Recognition of a YunG family protein by a helical minibinder

A tyrosine, flanked in sequence by a glutamate and a leucine, was the landmark of the site studied on this YunG family protein from Actinomycetes. The binder had 63 residues and faced the site with two helices.

Target sequence: MAEGSGEVSRQRLFAALRSRWSAATSVDPAWSSGNPALGQCAVTALVIQEYLGGDLIRAKVGTVSHYWNRLPDGDIDLTREQFSRFVPTDVSVQQRERLLNNSETRSRYERLLSQVTAEFELRENIV

Starting binder sequence: SMSRAELLQRLAELKAELADLKRQKREVKAQGRSAPSNPEIVRLRVAIFKVNAKIEDVEAALA

Backbone model:
Amino acid sequence: MAEGSGEVSRQRLFAALRSRWSAATSVDPAWSSGNPALGQCAVTALVIQEYLGGDLIRAKVGTVSHYWNRLPDGDIDLTREQFSRFVPTDVSVQQRERLLNNSETRSRYERLLSQVTAEFELRENIV
Amino acid sequence: SMSRAELLQRLAELKAELADLKRQKREVKAQGRSAPSNPEIVRLRVAIFKVNAKIEDVEAALA
Repeated sequence: MAEGSGEVSRQRLFAALRSRWSAATSVDPAWSSGNPALGQCAVTALVIQEYLGGDLIRAKVGTVSHYWNRLPDGDIDLTREQFSRFVPTDVSVQQRERLLNNSETRSRYERLLSQVTAEFELRENIV
Repeated sequence: SMSRAELLQRLAELKAELADLKRQKREVKAQGRSAPSNPEIVRLRVAIFKVNAKIEDVEAALA
């Protein structure tokens, strides 16, 4: 079976991610509902990797590290919208375990993952 | 591309896998381990998502 992996299922995953972005999952203390993707890139990419597999990609965008996903059928970057100008440099594959070695990143990732799985299950029960 | 018969066989296998994963999740919850952060519940929810995505693809191919 092709790696298309359910376009409806992917859109439900992305909606759940967007709905669960919060100050508690953001690395940036300036997070607000007006810029919900702010500080969410590492944890979002980790959750997408858990669900969909693929590589984590790391780059510098301005002065910050940015993370997104590379799947066989293309890249996924839900948090790119936080940047007004997207000019990535130093692009490389990021090892999952090196990112999770940071305990604050791990804690935010585990929080987001558990909330997304619970949110997605609730959406499955709406008929 | 898979034949209709092959798609129906795969759909039956995926639905059996889904039922088994849901059974495992019920067993974990019956042990009092239903907290959203419970690692086994999280793992099972992700696995169920993955099987549902595959079912969605097969059902689309059969449509």

That tyrosine, Tyr51, joined Ser9, Leu13 and Phe120 of the target around the binder's Phe49. To one side lay the target's N-terminal segment, and to the other the helix bearing Leu113, Thr117 and Glu121. All structures were computed, and every effect described here came from a prediction of the interface, not from measurement. Each step made one substitution in the binder and was compared with the baseline, the best design up to that point.

Step 1. Leu7→Val was predicted to be neutral. Neither side chain at this first-helix position kept a steady contact with the target. Elsewhere, the binder's Asp57 lost its hydrogen bond to the backbone of target Ser5, at no evident cost. The baseline was unchanged.

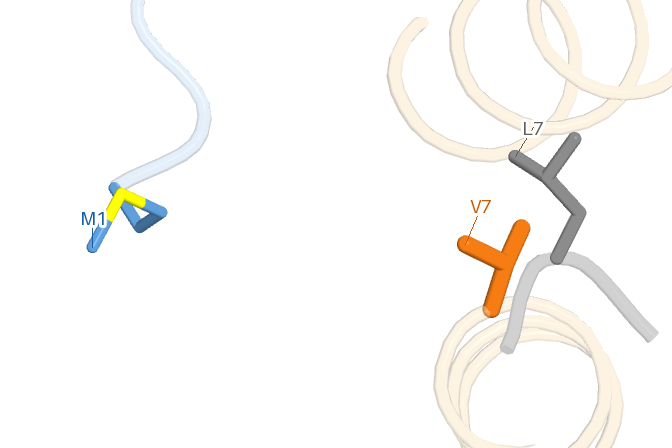
Leu7→Val near target Met1, with the old side chain in gray, the new one in orange and target residues in blue. The close-ups each come from a single predicted structure, whose polar contacts are dashed; only those that persist from model to model count as bonds in the text.

Step 2. Glu56→Leu left the modelled interface about as good as before. In the second helix, the glutamate had rested against target Gly6 and Val8 and made hydrogen bonds to Ser9 and the backbone of Val8 and Ser9. Leucine only grazed Ser5 and Ser9. The binder also lost the contact of Phe49 with target Leu13 and the bond from Asp57 to target Ser5. This polar network apparently contributed less than its extent suggested, but leucine offered no gain and was not kept.

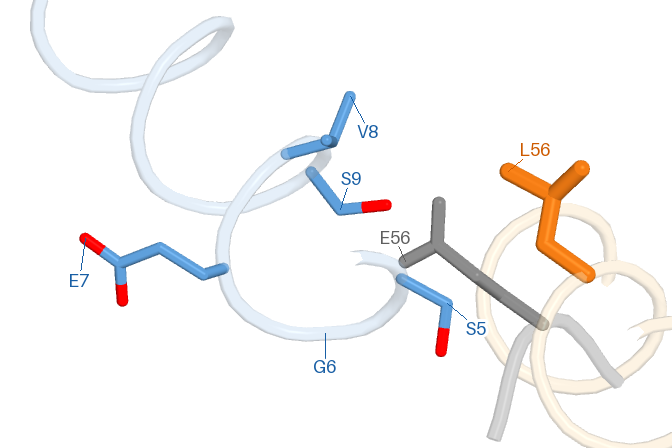
Glu56→Leu beside target residues Ser5 through Ser9.

Step 3. Met2→Val was neither favored nor disfavored by the calculation. The position lay in the binder's N-terminal loop, where neither residue engaged the target consistently. Asp57 again lost its bond to target Ser5, and methionine was retained.

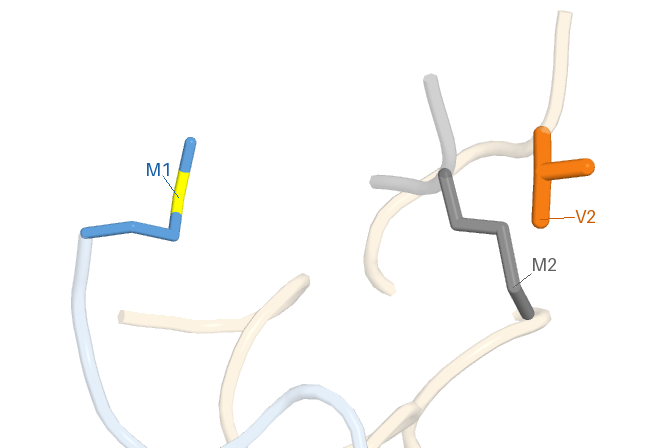
Met2→Val near target Met1.

Step 4. Phe49→Leu was predicted to destabilize the complex severely. From the second helix, the phenyl ring had packed against Ser9, Leu13, Tyr51 and Phe120 of the target, whereas the leucine variant could not be placed with confidence. Hydrophobicity alone was evidently insufficient, and the pocket probably required the broad, flat surface of a ring. Phenylalanine stayed.

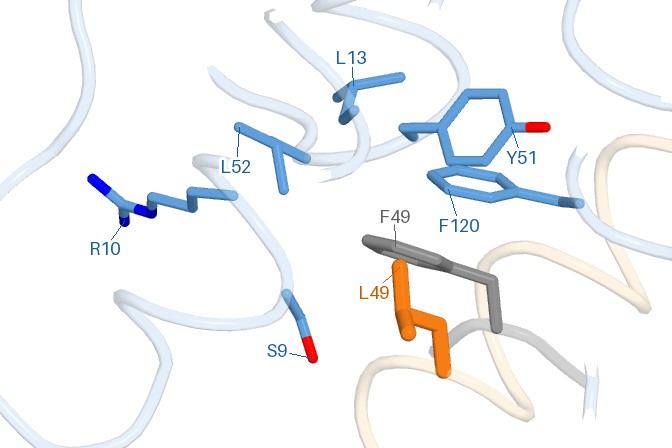
Phe49→Leu among target Ser9, Leu13, Tyr51, Leu52 and Phe120.

Step 5. Lys50→Arg was predicted to make little difference. Lysine, in the second helix, had lain against target Tyr51 and donated a hydrogen bond to the backbone of Glu50. Arginine bonded to the backbone of both residues but gave up the packing, while the binder's Asp57 lost its bond to target Ser5. Either long, basic side chain seemed to suit this spot, and lysine remained.

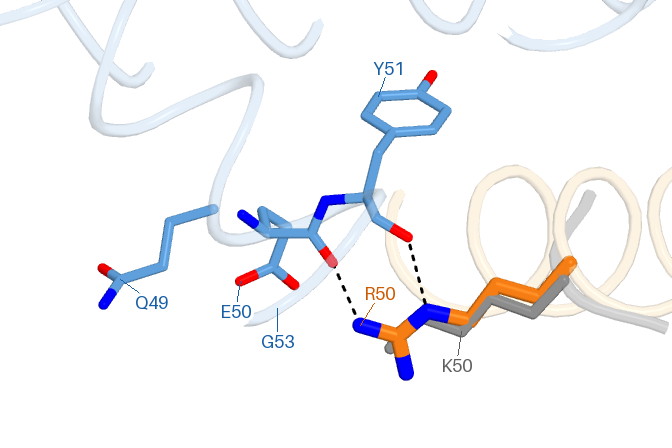
Lys50→Arg beside target Glu50 and Tyr51.

Step 6. Pro36→Ala had no appreciable effect on the prediction. Both residues, in the loop between the binder's helices, only brushed target Ser114. The rigidity of proline appeared dispensable here, although the substitution was not adopted.

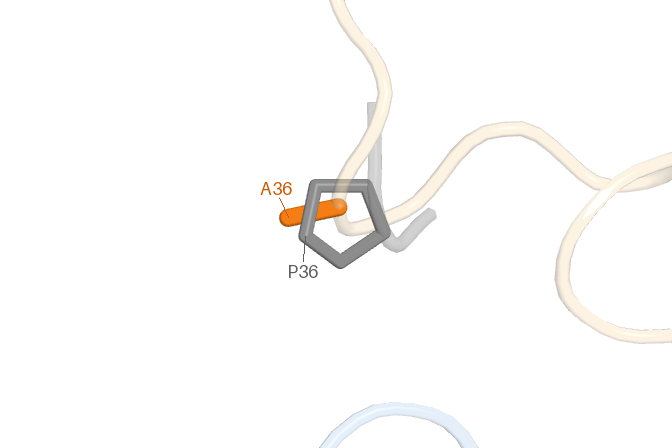
Pro36→Ala, with no target residue close enough to be drawn.

Step 7. Val42→Tyr was predicted to be deleterious. Valine, early in the second helix, had packed against target Leu113 and Ser114. No reliable binding mode emerged with tyrosine, so there were no new contacts to explain the loss. The baseline kept valine.

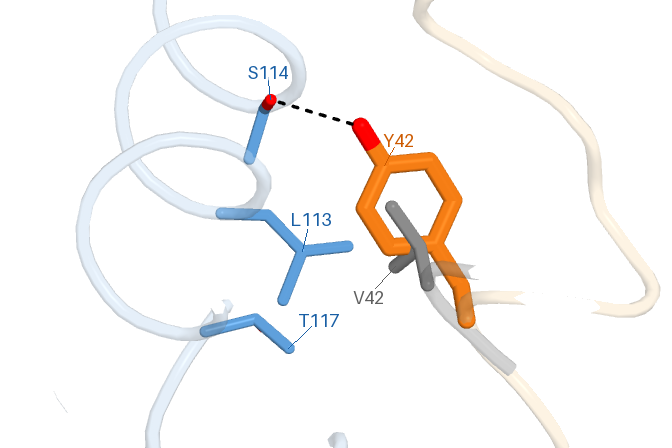
Val42→Tyr facing target Leu113, Ser114 and Thr117.

Step 8. The calculation was indifferent to Val58→Phe. Neither residue, late in the second helix, made a lasting contact with the target, so the added aromatic surface found no partner there. The substitution was dropped.

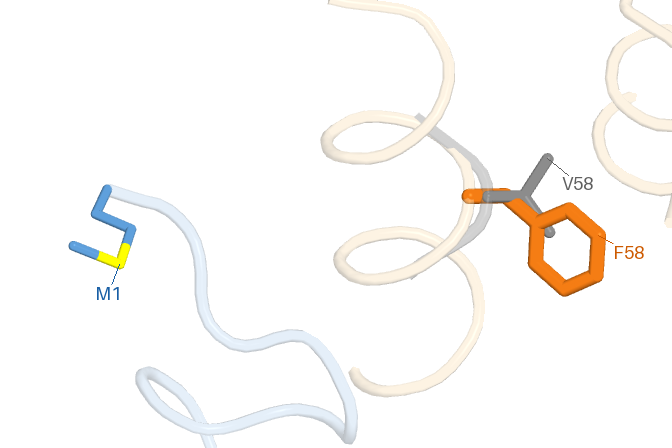
Val58→Phe near target Met1.

Step 9. With Ala53→Pro, the modelled interface deteriorated sharply. Alanine had only lightly touched target Ser5, Gly6 and Ser9, yet the proline variant had no dependable placement. Proline lacks the amide hydrogen needed within a helix, and it probably distorted the second helix one turn from the binder's Phe49. Alanine was retained.

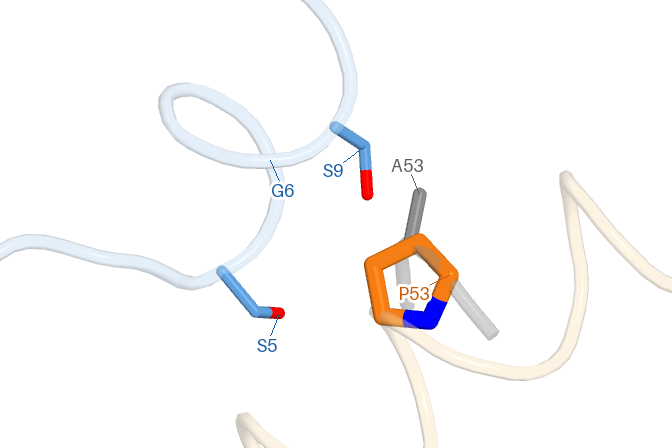
Ala53→Pro opposite target Ser5, Gly6 and Ser9.

Step 10. Val42→Trp was predicted to be neutral. Tryptophan preserved valine's contacts with target Leu113 and Ser114 and extended to Glu110, while the binder's Pro36 gained a backbone hydrogen bond to target Ser114. These additions brought no net advantage, and valine stayed. The tolerance of so large a ring also argued against bulk alone as the reason tyrosine had fared poorly.

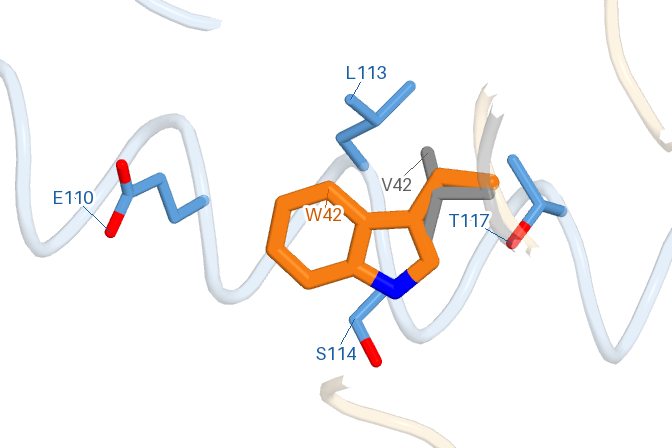
Val42→Trp against target Glu110, Leu113, Ser114 and Thr117.

Step 11. Ile48→Arg was predicted neither to stabilize nor to destabilize the complex. Isoleucine, in the second helix, had scarcely reached target Glu124, whereas arginine packed against it and formed a salt bridge. An ion pair at the edge of a site often does little more than repay the cost of displacing water, which may have applied here. The baseline stood.

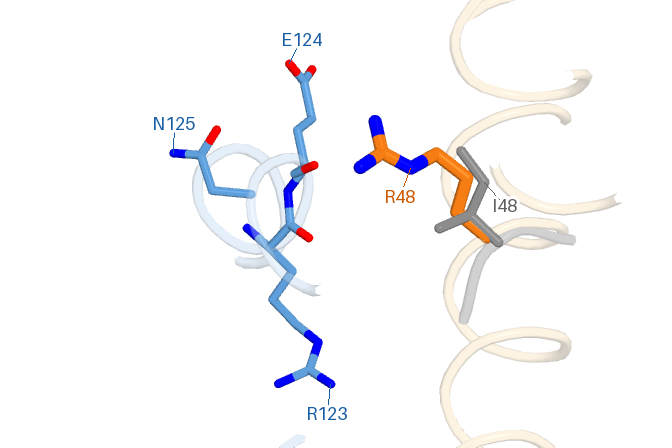
Ile48→Arg near target Arg123, Glu124 and Asn125.

Step 12. Val42→Ile was predicted to stabilize the complex. The partners, target Leu113 and Ser114, were the same before and after, so the gain presumably lay in the closeness of the fit. Isoleucine kept the branched, aliphatic shape of valine and added one carbon, a combination that neither aromatic residue had offered. This design became the baseline.

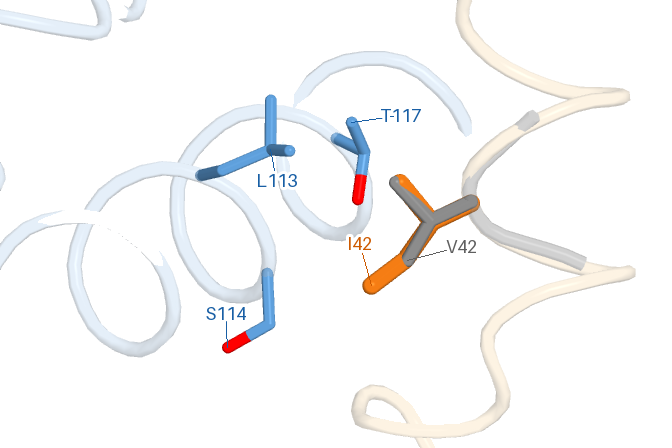
Val42→Ile facing target Leu113, Ser114 and Thr117.

Step 13. Val46→Ile was favored by the calculation. One helical turn beyond the binder's Ile42, valine had packed against target Glu50 and Tyr51. Isoleucine held both contacts and also reached Thr117, so its extra carbon plausibly filled space between two target helices. The new baseline carried both isoleucines.

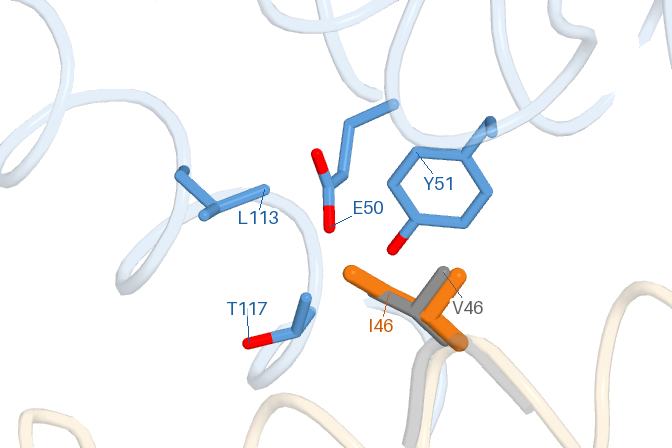
Val46→Ile among target Glu50, Tyr51, Leu113 and Thr117.

Step 14. The Ala53→Gly variant was predicted to bind more weakly. Both residues made only glancing contact with target Gly6 and Ser9, but the binder's Glu56 lost a hydrogen bond to the backbone of target Glu7. Glycine, like proline, is a poor helix former, so both results suggested that alanine served mainly to support the helix. It was kept.

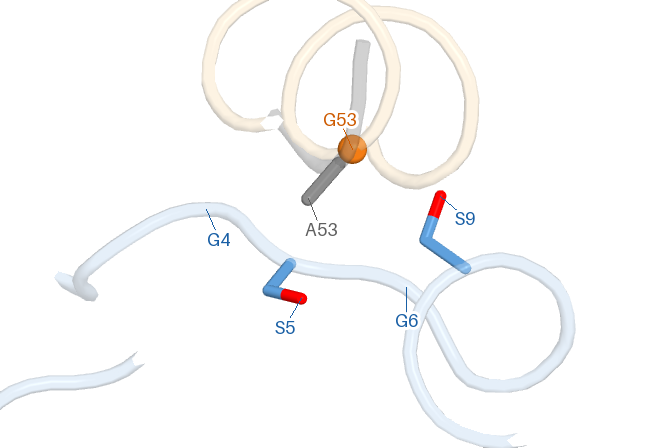
Ala53→Gly opposite target Ser5, Gly6 and Ser9.

Step 15. Phe49→Tyr was disfavored by the calculation. Tyrosine retained the packing that phenylalanine now made with target Ser9, Leu13, Tyr51, Leu52 and Phe120, and added a hydrogen bond to the Ser9 backbone. The binder's Asp57 also gained a bond to target Ser5. The likely difficulty was the hydroxyl, whose burial in a largely nonpolar pocket may have cost more than the bonds returned. Phenylalanine remained.

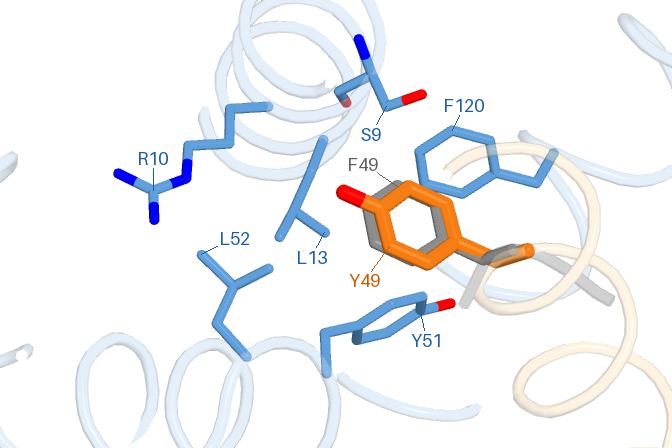
Phe49→Tyr among target Ser9, Leu13, Tyr51, Leu52 and Phe120.

Step 16. Lys22→Asn left the predicted binding essentially unchanged. The lysine, in the first helix, had made only marginal contact with target Glu124, and the shorter asparagine had no steady partner. The charge seemed to contribute little from this position, and the baseline was not altered.

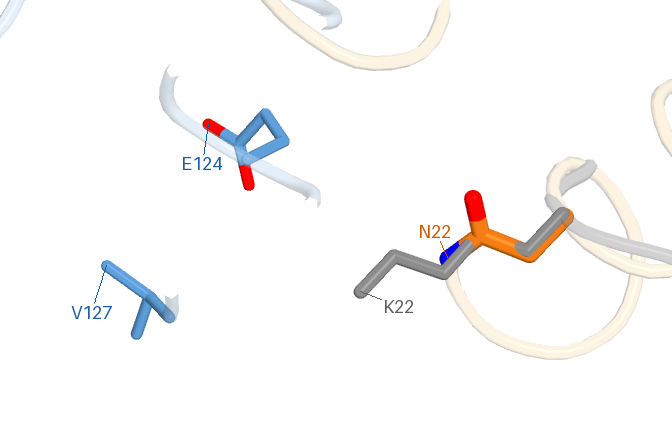
Lys22→Asn near target Glu124 and Val127.

Step 17. The Arg45→Ala variant was predicted to bind much more tightly. From the second helix, arginine had packed against target Thr117, Ala118 and Glu121 and formed a salt bridge with Glu121. Alanine merely skimmed Thr117 and Glu121, but its neighbors adjusted. The binder's Pro36 now packed against target Thr117 and Ala118, and its Lys25 against Glu121, although Ile42 lost its packing on target Ser114 and Ile46 on Thr117. Arginine may have held the surfaces apart while duplicating the charge pairing of binder Lys25 and Lys29. Alanine was carried forward.

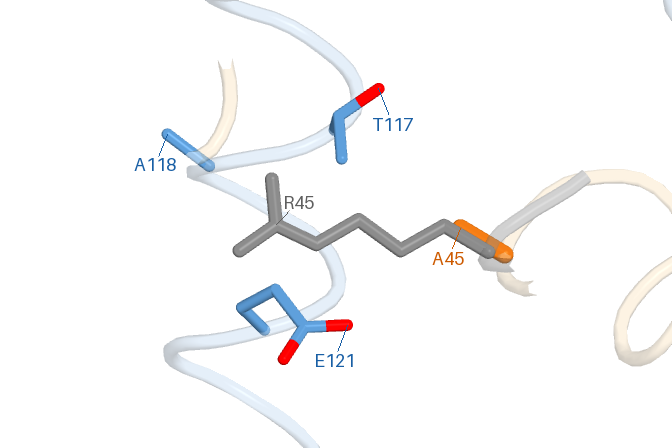
Arg45→Ala facing target Thr117, Ala118 and Glu121.

The best design overall was Val42→Ile/Arg45→Ala/Val46→Ile. It was strongly favored over the starting binder, and its interface was predicted with confidence.

Final binder sequence: SMSRAELLQRLAELKAELADLKRQKREVKAQGRSAPSNPEIIRLAIAIFKVNAKIEDVEAALA

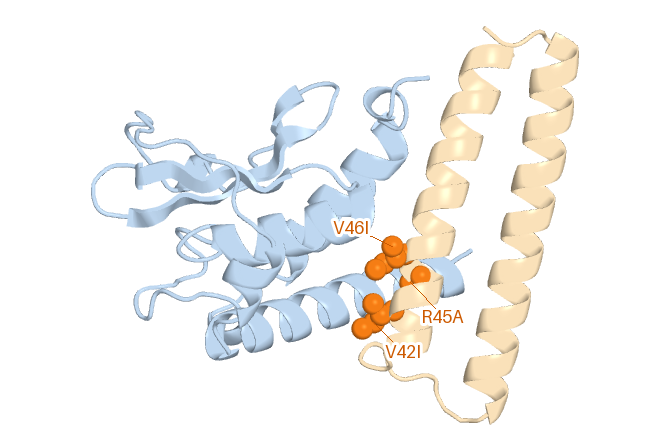
The final complex, with the target in pale blue, the binder in pale orange and the side chains that differ from the start as orange spheres.

The predictions favored a closely fitted nonpolar center, with phenylalanine at binder position 49 in the pocket formed by target Ser9, Leu13, Tyr51, Leu52 and Phe120. They preferred isoleucine at binder position 42, against target Leu113 and Thr117, and at position 46, against target Glu50 and Tyr51. Small alanine was favored at position 45, where it apparently let the binder's Pro36 settle against the target helix, and at position 53, where it probably supported the binder's own helix.

Polar residues lined the rim. Binder Lys25 and Lys29 paired with target Glu121, and Lys25 also with Glu124, though neither lysine was varied. Position 50 accepted lysine or arginine. Binder Glu56 and Asp57 bonded to the target's N-terminal segment, but Glu56 could be replaced without predicted loss, and extra hydrogen bonds or salt bridges were no guarantee of improvement. The calculations advised against leucine or tyrosine at binder position 49, tyrosine at 42, proline or glycine at 53, and arginine at 45, despite its salt bridge.